# Minibinder variants against a Hymenobacter endonuclease domain-containing protein

Target, an endonuclease domain-containing protein from Hymenobacter: MYTTDAKQWAKSSKEYARANRKDPTPAEKHLWQELRAHKLGVQFRRQHAIQQFIVDFVCLQAWLIIEVDGSIHDDVSQAEYDGGRTHDLQEAGFLVLRFTNEDVLHNTPQVLHTIIEHLKMLLPTY

Starting minibinder: QRRRRYIKERDLDRLIEESLASGDEAAGLAIFKRKLQELLAEHGIDDEDYDEEDEDYVYVSAREAMVKYILAVREAKRRAR

Here is the predicted structure of the unmutated complex.
């Protein structure tokens, strides 16, 4: 249903996030403990709606999305879906970082280093 | 010392709608910026009252508000095509 753009967009995004939110994985819970409470100096939100997508984490100030993928995919249709999702988010103005569950759980310092380096690039005053 | 940096997302949504209704992107941006500052001054809350652990984020920061407005403008342009 199409209505006035801003009002419908804002309401639909919030309702979509509620309807499609999933329980966080162990890796998502783990990373959130490092991102929450401005621990990296910026605010992150989790399970946030952007357009038709629910992203794992986002720093809106930096236009930075962080996704934690559950496994390595070699299915062509899954790879095409992930590529289309990333493309749409990039057209909206976001940079998308992806990490595996393995990296988040077992290489956390490198994950955080990568995030911090991107924040430095995206936020001149960081 | 109190710094008013967060507002309710519902109030932001209404402000975005009003700003886009101007029909002129430059005028809408000017209206949004001015009214956002007024909204923060009159109805904002500071860091001590903000609870980020709420799964349903009720409040948004001034910086997030600007990003949300830019996204709304882009979506409005996309749908107008």
């Amino acid at each position: 249903m199409y209505t006035t753009d801003a009002k419908q967009w804002a309401k639909s995004s919030k309702e979509y996030a509620r309807a499609n939110r999933k329980d966080p994985t162990p890796a998502e819970k783990h990373l959130w403990q490092e991102l929450r409470a401005h621990k990296l100096g910026v605010q992150f939100r989790r399970q946030h709606a952007i357009q038709q997508f629910i992203v794992d984490f986002v720093c809106l100030q930096a236009w930075l999305i962080i996704e934690v993928d559950g496994s390595i995919h070699d299915d062509v249709s899954q790879a095409e879906y992930d590529g289309g999702r990333t493309h749409d988010l990039q057209e909206a103005g976001f940079l998308v970082l992806r990490f595996t569950n393995e990296d988040v759980l077992h290489n956390t310092p490198q994950v955080l280093h990568t995030i911090i380096e991107h924040l430095k690039m995206l936020l001149p005053t960081y | 010392q109190r710094r008013r940096r967060y507002i309710k997302e519902r109030d932001l949504d209404r402000l975005i709608e009003e700003s886009l209704a101007s029909g002129d992107e430059a005028a809408g941006l000017a209206i949004f910026k001015r009214k956002l500052q007024e909204l923060l001054a009159e109805h904002g809350i500071d860091d001590e009252d903000y609870d980020e652990e709420d799964e349903d984020y009720v409040y948004v920061s001034a910086r997030e508000a600007m990003v949300k407005y830019i996204l709304a403008v882009r979506e409005a342009k996309r749908r107008a095509r």

All structures and binding outcomes described here were computed rather than measured.

1. The predicted outcome for V67T+L71A, compared with the starting design, was a large loss. In binder helix 3, Val67 had rested against target Leu60 and Trp63, and Leu71 against target Trp63 and Phe94. The variant could not be placed reliably on the target. A polar threonine and a short alanine probably covered this hydrophobic patch poorly, though their effects were not separated.

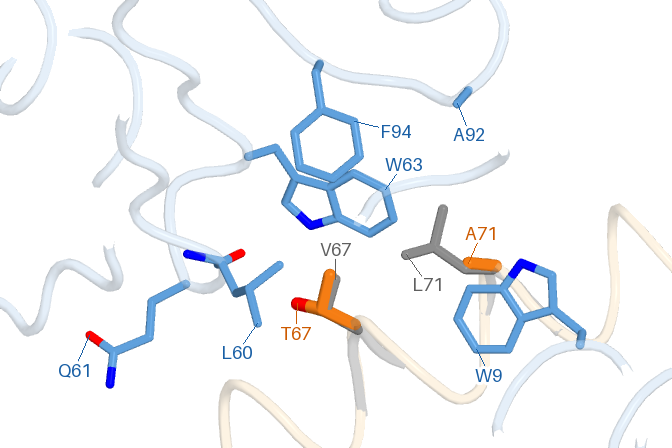
V67T+L71A overlaid on the earlier pose near target Leu60, Trp63 and Phe94, with old side chains gray, new ones orange and target residues blue. Each close-up shows one of several predicted models, with close polar atoms joined by dashes; the text counts only contacts that most of the models share.

2. With D13E, the binder was predicted to lose much of its binding. Asp13, in binder helix 1, had made no lasting contact with the target, yet lengthening it by one methylene left no dependable pose. The contacts did not explain this.

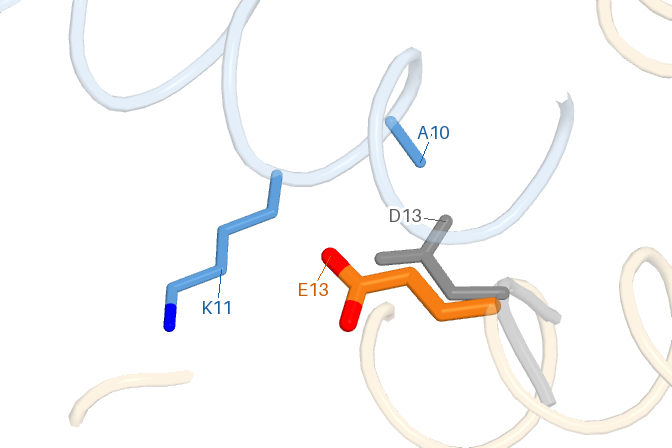
D13E overlaid on the earlier pose, with target Ala10 and Lys11.

3. The E75D variant was expected to bind far more weakly than the running best. Glu75, in binder helix 3, had no steady target partner, and the variant's placement was uncertain. Aspartate's lower helix propensity may have mattered, but no lost contact accounted for the result.

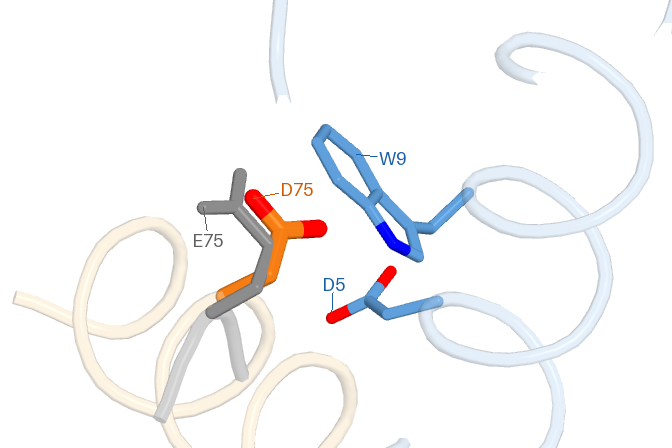
E75D, with target Asp5 and Trp9.

4. For K68A+R74L, the computed outcome against the running best was a large loss. In binder helix 3, Arg74 had lain against target Trp63 and hydrogen-bonded to the backbone of target Ala92, while Lys68 had no stable contact. No reliable pose emerged. Leucine's side chain could not have made that hydrogen bond, although either change may have been responsible.

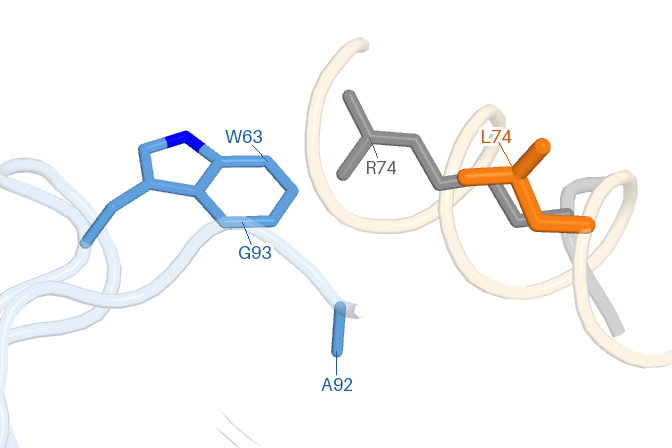
R74L overlaid on the earlier pose, with target Trp63, Ala92 and Gly93.

5. Taking on R63E improved predicted binding, and this variant became the running best. Glu63, in binder helix 3, touched target Gln61 as the arginine had, but the pose shifted. Salt bridges formed from binder Asp13 to target Lys14 and from binder Glu55 to target Arg46, and binder Arg79 met target Trp9. Binder Glu64 lost its packing against target Arg45. The charge reversal plausibly suited a target surface rich in basic residues.

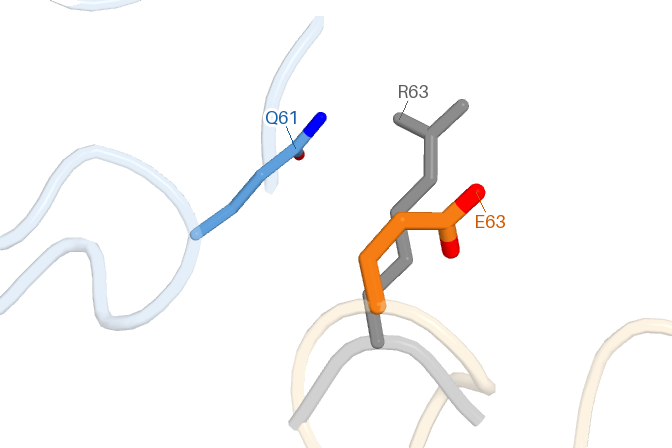
R63E, with target Gln61.

6. The E17M variant was predicted to bind more weakly than the running best. Glu17, in binder helix 1, had sat against target Ala6 and Lys7, whereas methionine held no lasting contact. The negative charge may have helped keep this side chain beside the lysine.

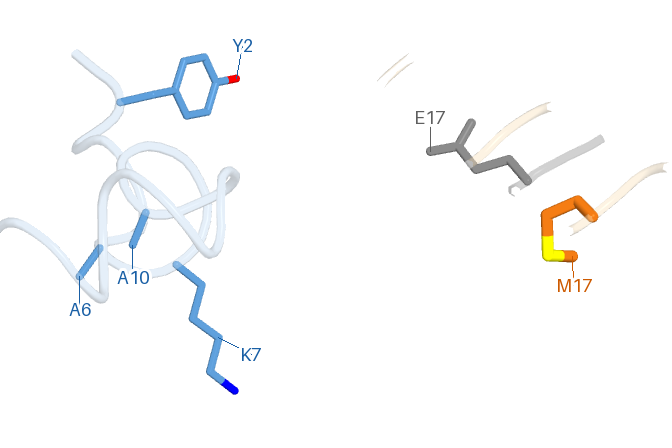
E17M, with target Tyr2, Ala6, Lys7 and Ala10.

7. The modelled outcome for D13E, now made alongside R63E, was a gain, and the change was carried forward. Binder Asp13 had formed a salt bridge with target Lys14, which Glu13 only grazed, so the contacts did not explain the improvement. The same change had fared very badly in variant 2, suggesting that its effect depended on the shifted pose that came with R63E.

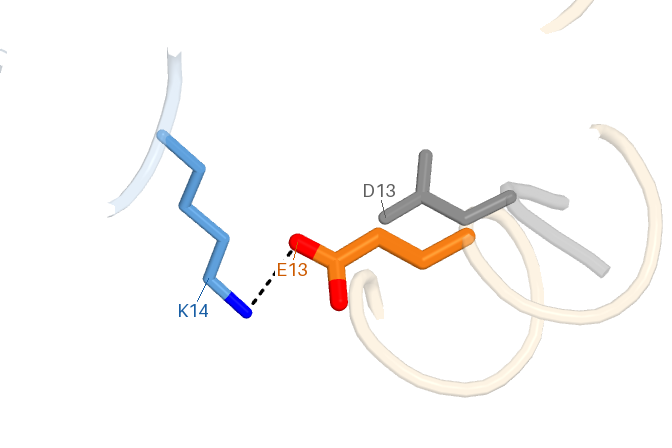
D13E, with target Lys14.

8. With E9K+D56Y, the binder suffered a large predicted loss of binding. Glu9, in binder helix 1, had formed a salt bridge with target Lys14, while Asp56, in a binder loop, by then only brushed target Arg18. The variant had no trustworthy pose. Replacing an attractive charge pair with two lysines was a likely cause, but the tyrosine could also have contributed.

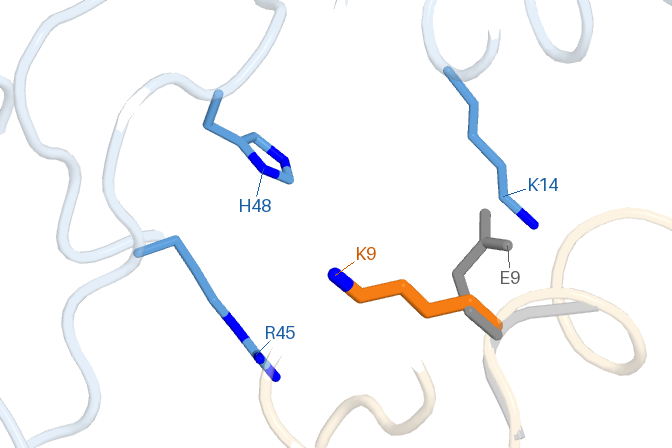
E9K overlaid on the earlier pose, with target Lys14, Arg45 and His48.

9. The E52F variant was expected to show weaker binding than the running best. Glu52, in the binder loop, had leaned on target Ala37, and phenylalanine reached both Ala37 and target His38. Binder Glu25 and Lys77 also gained contact with target Tyr2, but the hydrogen bond from binder Tyr50 to target Gln43 disappeared. The added packing apparently did not make up for losing that bond and a negative charge.

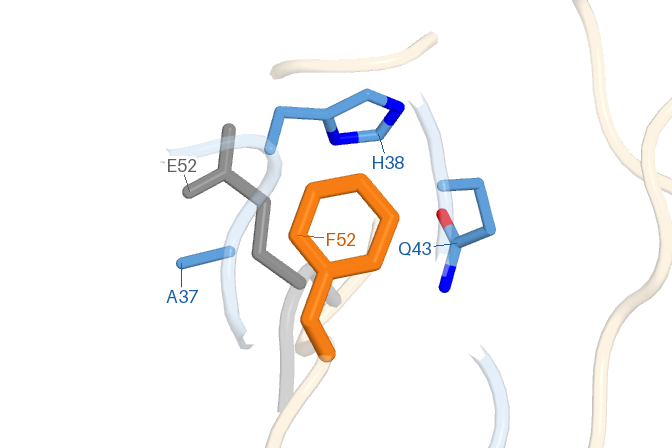
E52F, with target Ala37, His38 and Gln43.

10. The predicted outcome for E75N, relative to the running best, was a large loss. Binder Glu75 now lay against target Trp9, and asparagine kept that contact. Elsewhere, binder Glu9 lost its salt bridge to target Lys14, and binder Arg79 came away from Trp9. Like aspartate in variant 3, asparagine is shorter and less suited to a helix than glutamate, so both may have unsettled helix 3.

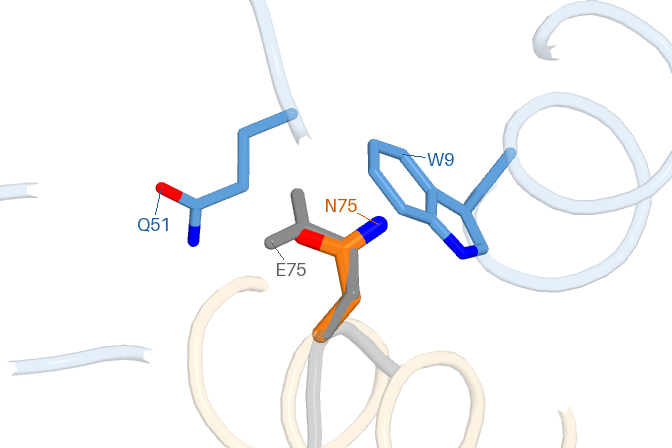
E75N, with target Trp9 and Gln51.

11. Taking on L20F left predicted binding about the same, and the change was not kept. Leu20, in binder helix 1, had only skimmed target Thr3 and Ala6, and phenylalanine found no steady partner. The position seemed to contribute little with either side chain.

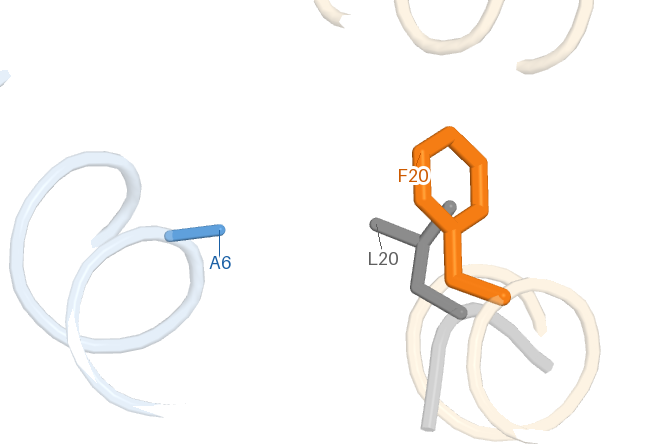
L20F, with target Ala6.

12. The A21Y+E52D variant was computed to bind more weakly than the running best. Ala21, in binder helix 1, had made a faint contact with target Thr3, which tyrosine did not maintain. In the binder loop, Glu52 had packed against target Ala37, whereas Asp52 only grazed target Arg36 and Ala37. The shorter reach may have loosened the loop's hold, but neither change was tried alone.

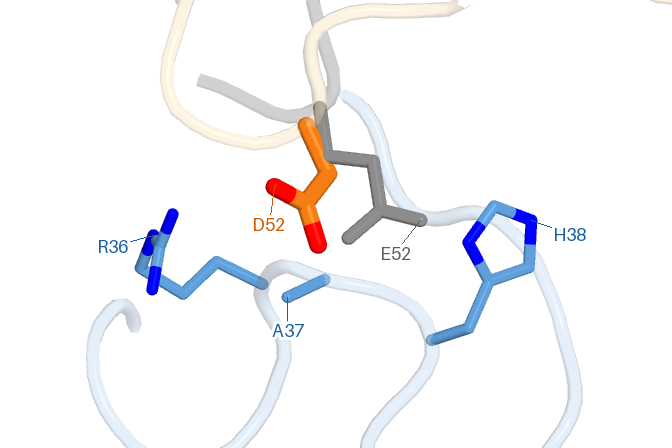
E52D, with target Arg36, Ala37 and His38.

13. For E53D+A76L, the predicted outcome was a gain, and both changes entered the running best. Asp53, in the binder loop, preserved the glutamate's salt bridge to target Arg36. In binder helix 3, Ala76 had touched target Tyr2, but Leu76 had no lasting contact, and Arg79 lost its packing against target Trp9. These contacts gave no clear reason for the gain, and neither change could be credited separately.

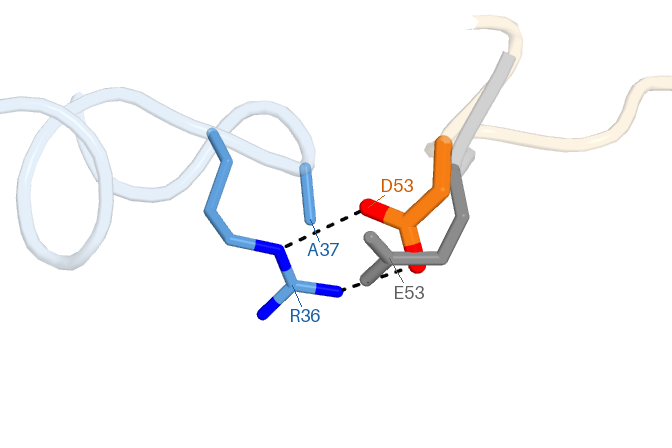
E53D, with target Arg36 and Ala37.

14. With V67P, modelled binding fell sharply. Binder Val67 had nestled against target Leu60 and Trp63, and the variant could not be positioned with confidence. Proline lacks the backbone NH needed for helical hydrogen bonding and probably distorted helix 3 where it met the hydrophobic patch.

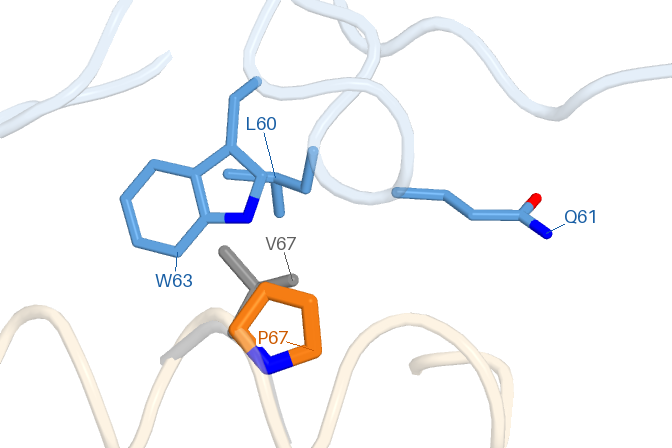
V67P overlaid on the earlier pose, with target Leu60, Gln61 and Trp63.

15. The Y57S variant was predicted to bind far more weakly than the running best. Tyr57, in the binder loop, had packed against target Arg45 and His48, while serine made only glancing contact with target Lys14 and Arg45. Binder Glu52 gained a hydrogen bond to the backbone of target Ala37, binder Glu55 packed against target Arg46, and binder Asp56 formed a salt bridge with target Arg21. These additions apparently could not replace the broad surface of the aromatic ring.

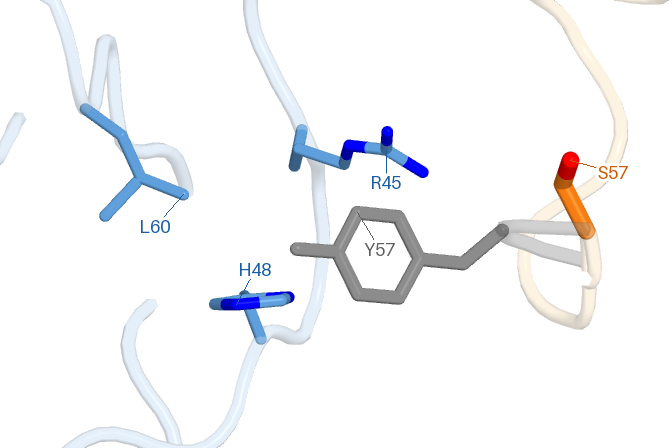
Y57S, with target Arg45, His48 and Leu60.

16. The computed outcome for I70V against the running best was a wash, and isoleucine stayed. Both side chains at this position in binder helix 3 contacted target Trp63, suggesting that the extra carbon was dispensable.

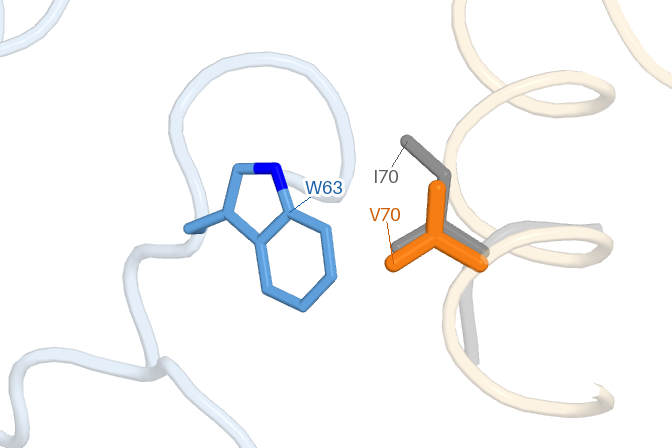
I70V, with target Trp63.

The overall best design was variant 13, which carried D13E+E53D+R63E+A76L. It was predicted to bind far better than the starting design, and its interface was modelled with confidence.

Final sequence: QRRRRYIKERDLERLIEESLASGDEAAGLAIFKRKLQELLAEHGIDDEDYDEDDEDYVYVSAEEAMVKYILAVRELKRRAR

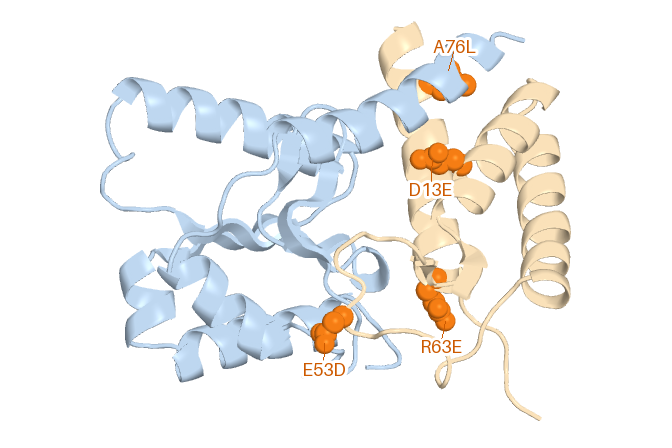
The whole final complex, with the target pale blue, the binder pale orange and the side chains that differ from the start as orange spheres.

The predictions favored a binder that covered target Leu60, Trp63 and Phe94 with aliphatic side chains on an intact helix. Binder Val67, Ile70 and Leu71 filled that role, with valine also tolerated at position 70. In the final model, hydrogen bonds bordered this patch, from binder Lys68 to target His48 and from binder Arg74 to the backbone of target Ala92. The predictions also favored a large aromatic side chain, binder Tyr57, against target Arg45 and His48. Nearby, binder Tyr50 hydrogen-bonded to target Gln43, and binder Tyr59 made a backbone hydrogen bond with target Arg45.

Around these contacts, the predictions favored acidic side chains. Binder Glu9, Asp53, Glu55 and Glu64 paired with target Lys14, Arg36, Arg46 and Arg45, respectively. Glutamate was preferred over the alternatives tried at binder positions 17, 52, 63 and 75, and at position 13 only once Glu63 was present. The single changes most strongly disfavored in helix 3 and the loop were proline at 67, aspartate or asparagine at 75, and serine at 57. Paired changes that eroded the binder's hydrophobic face, removed Lys68 and Arg74, or included a charge reversal at Glu9 were also predicted to be very costly.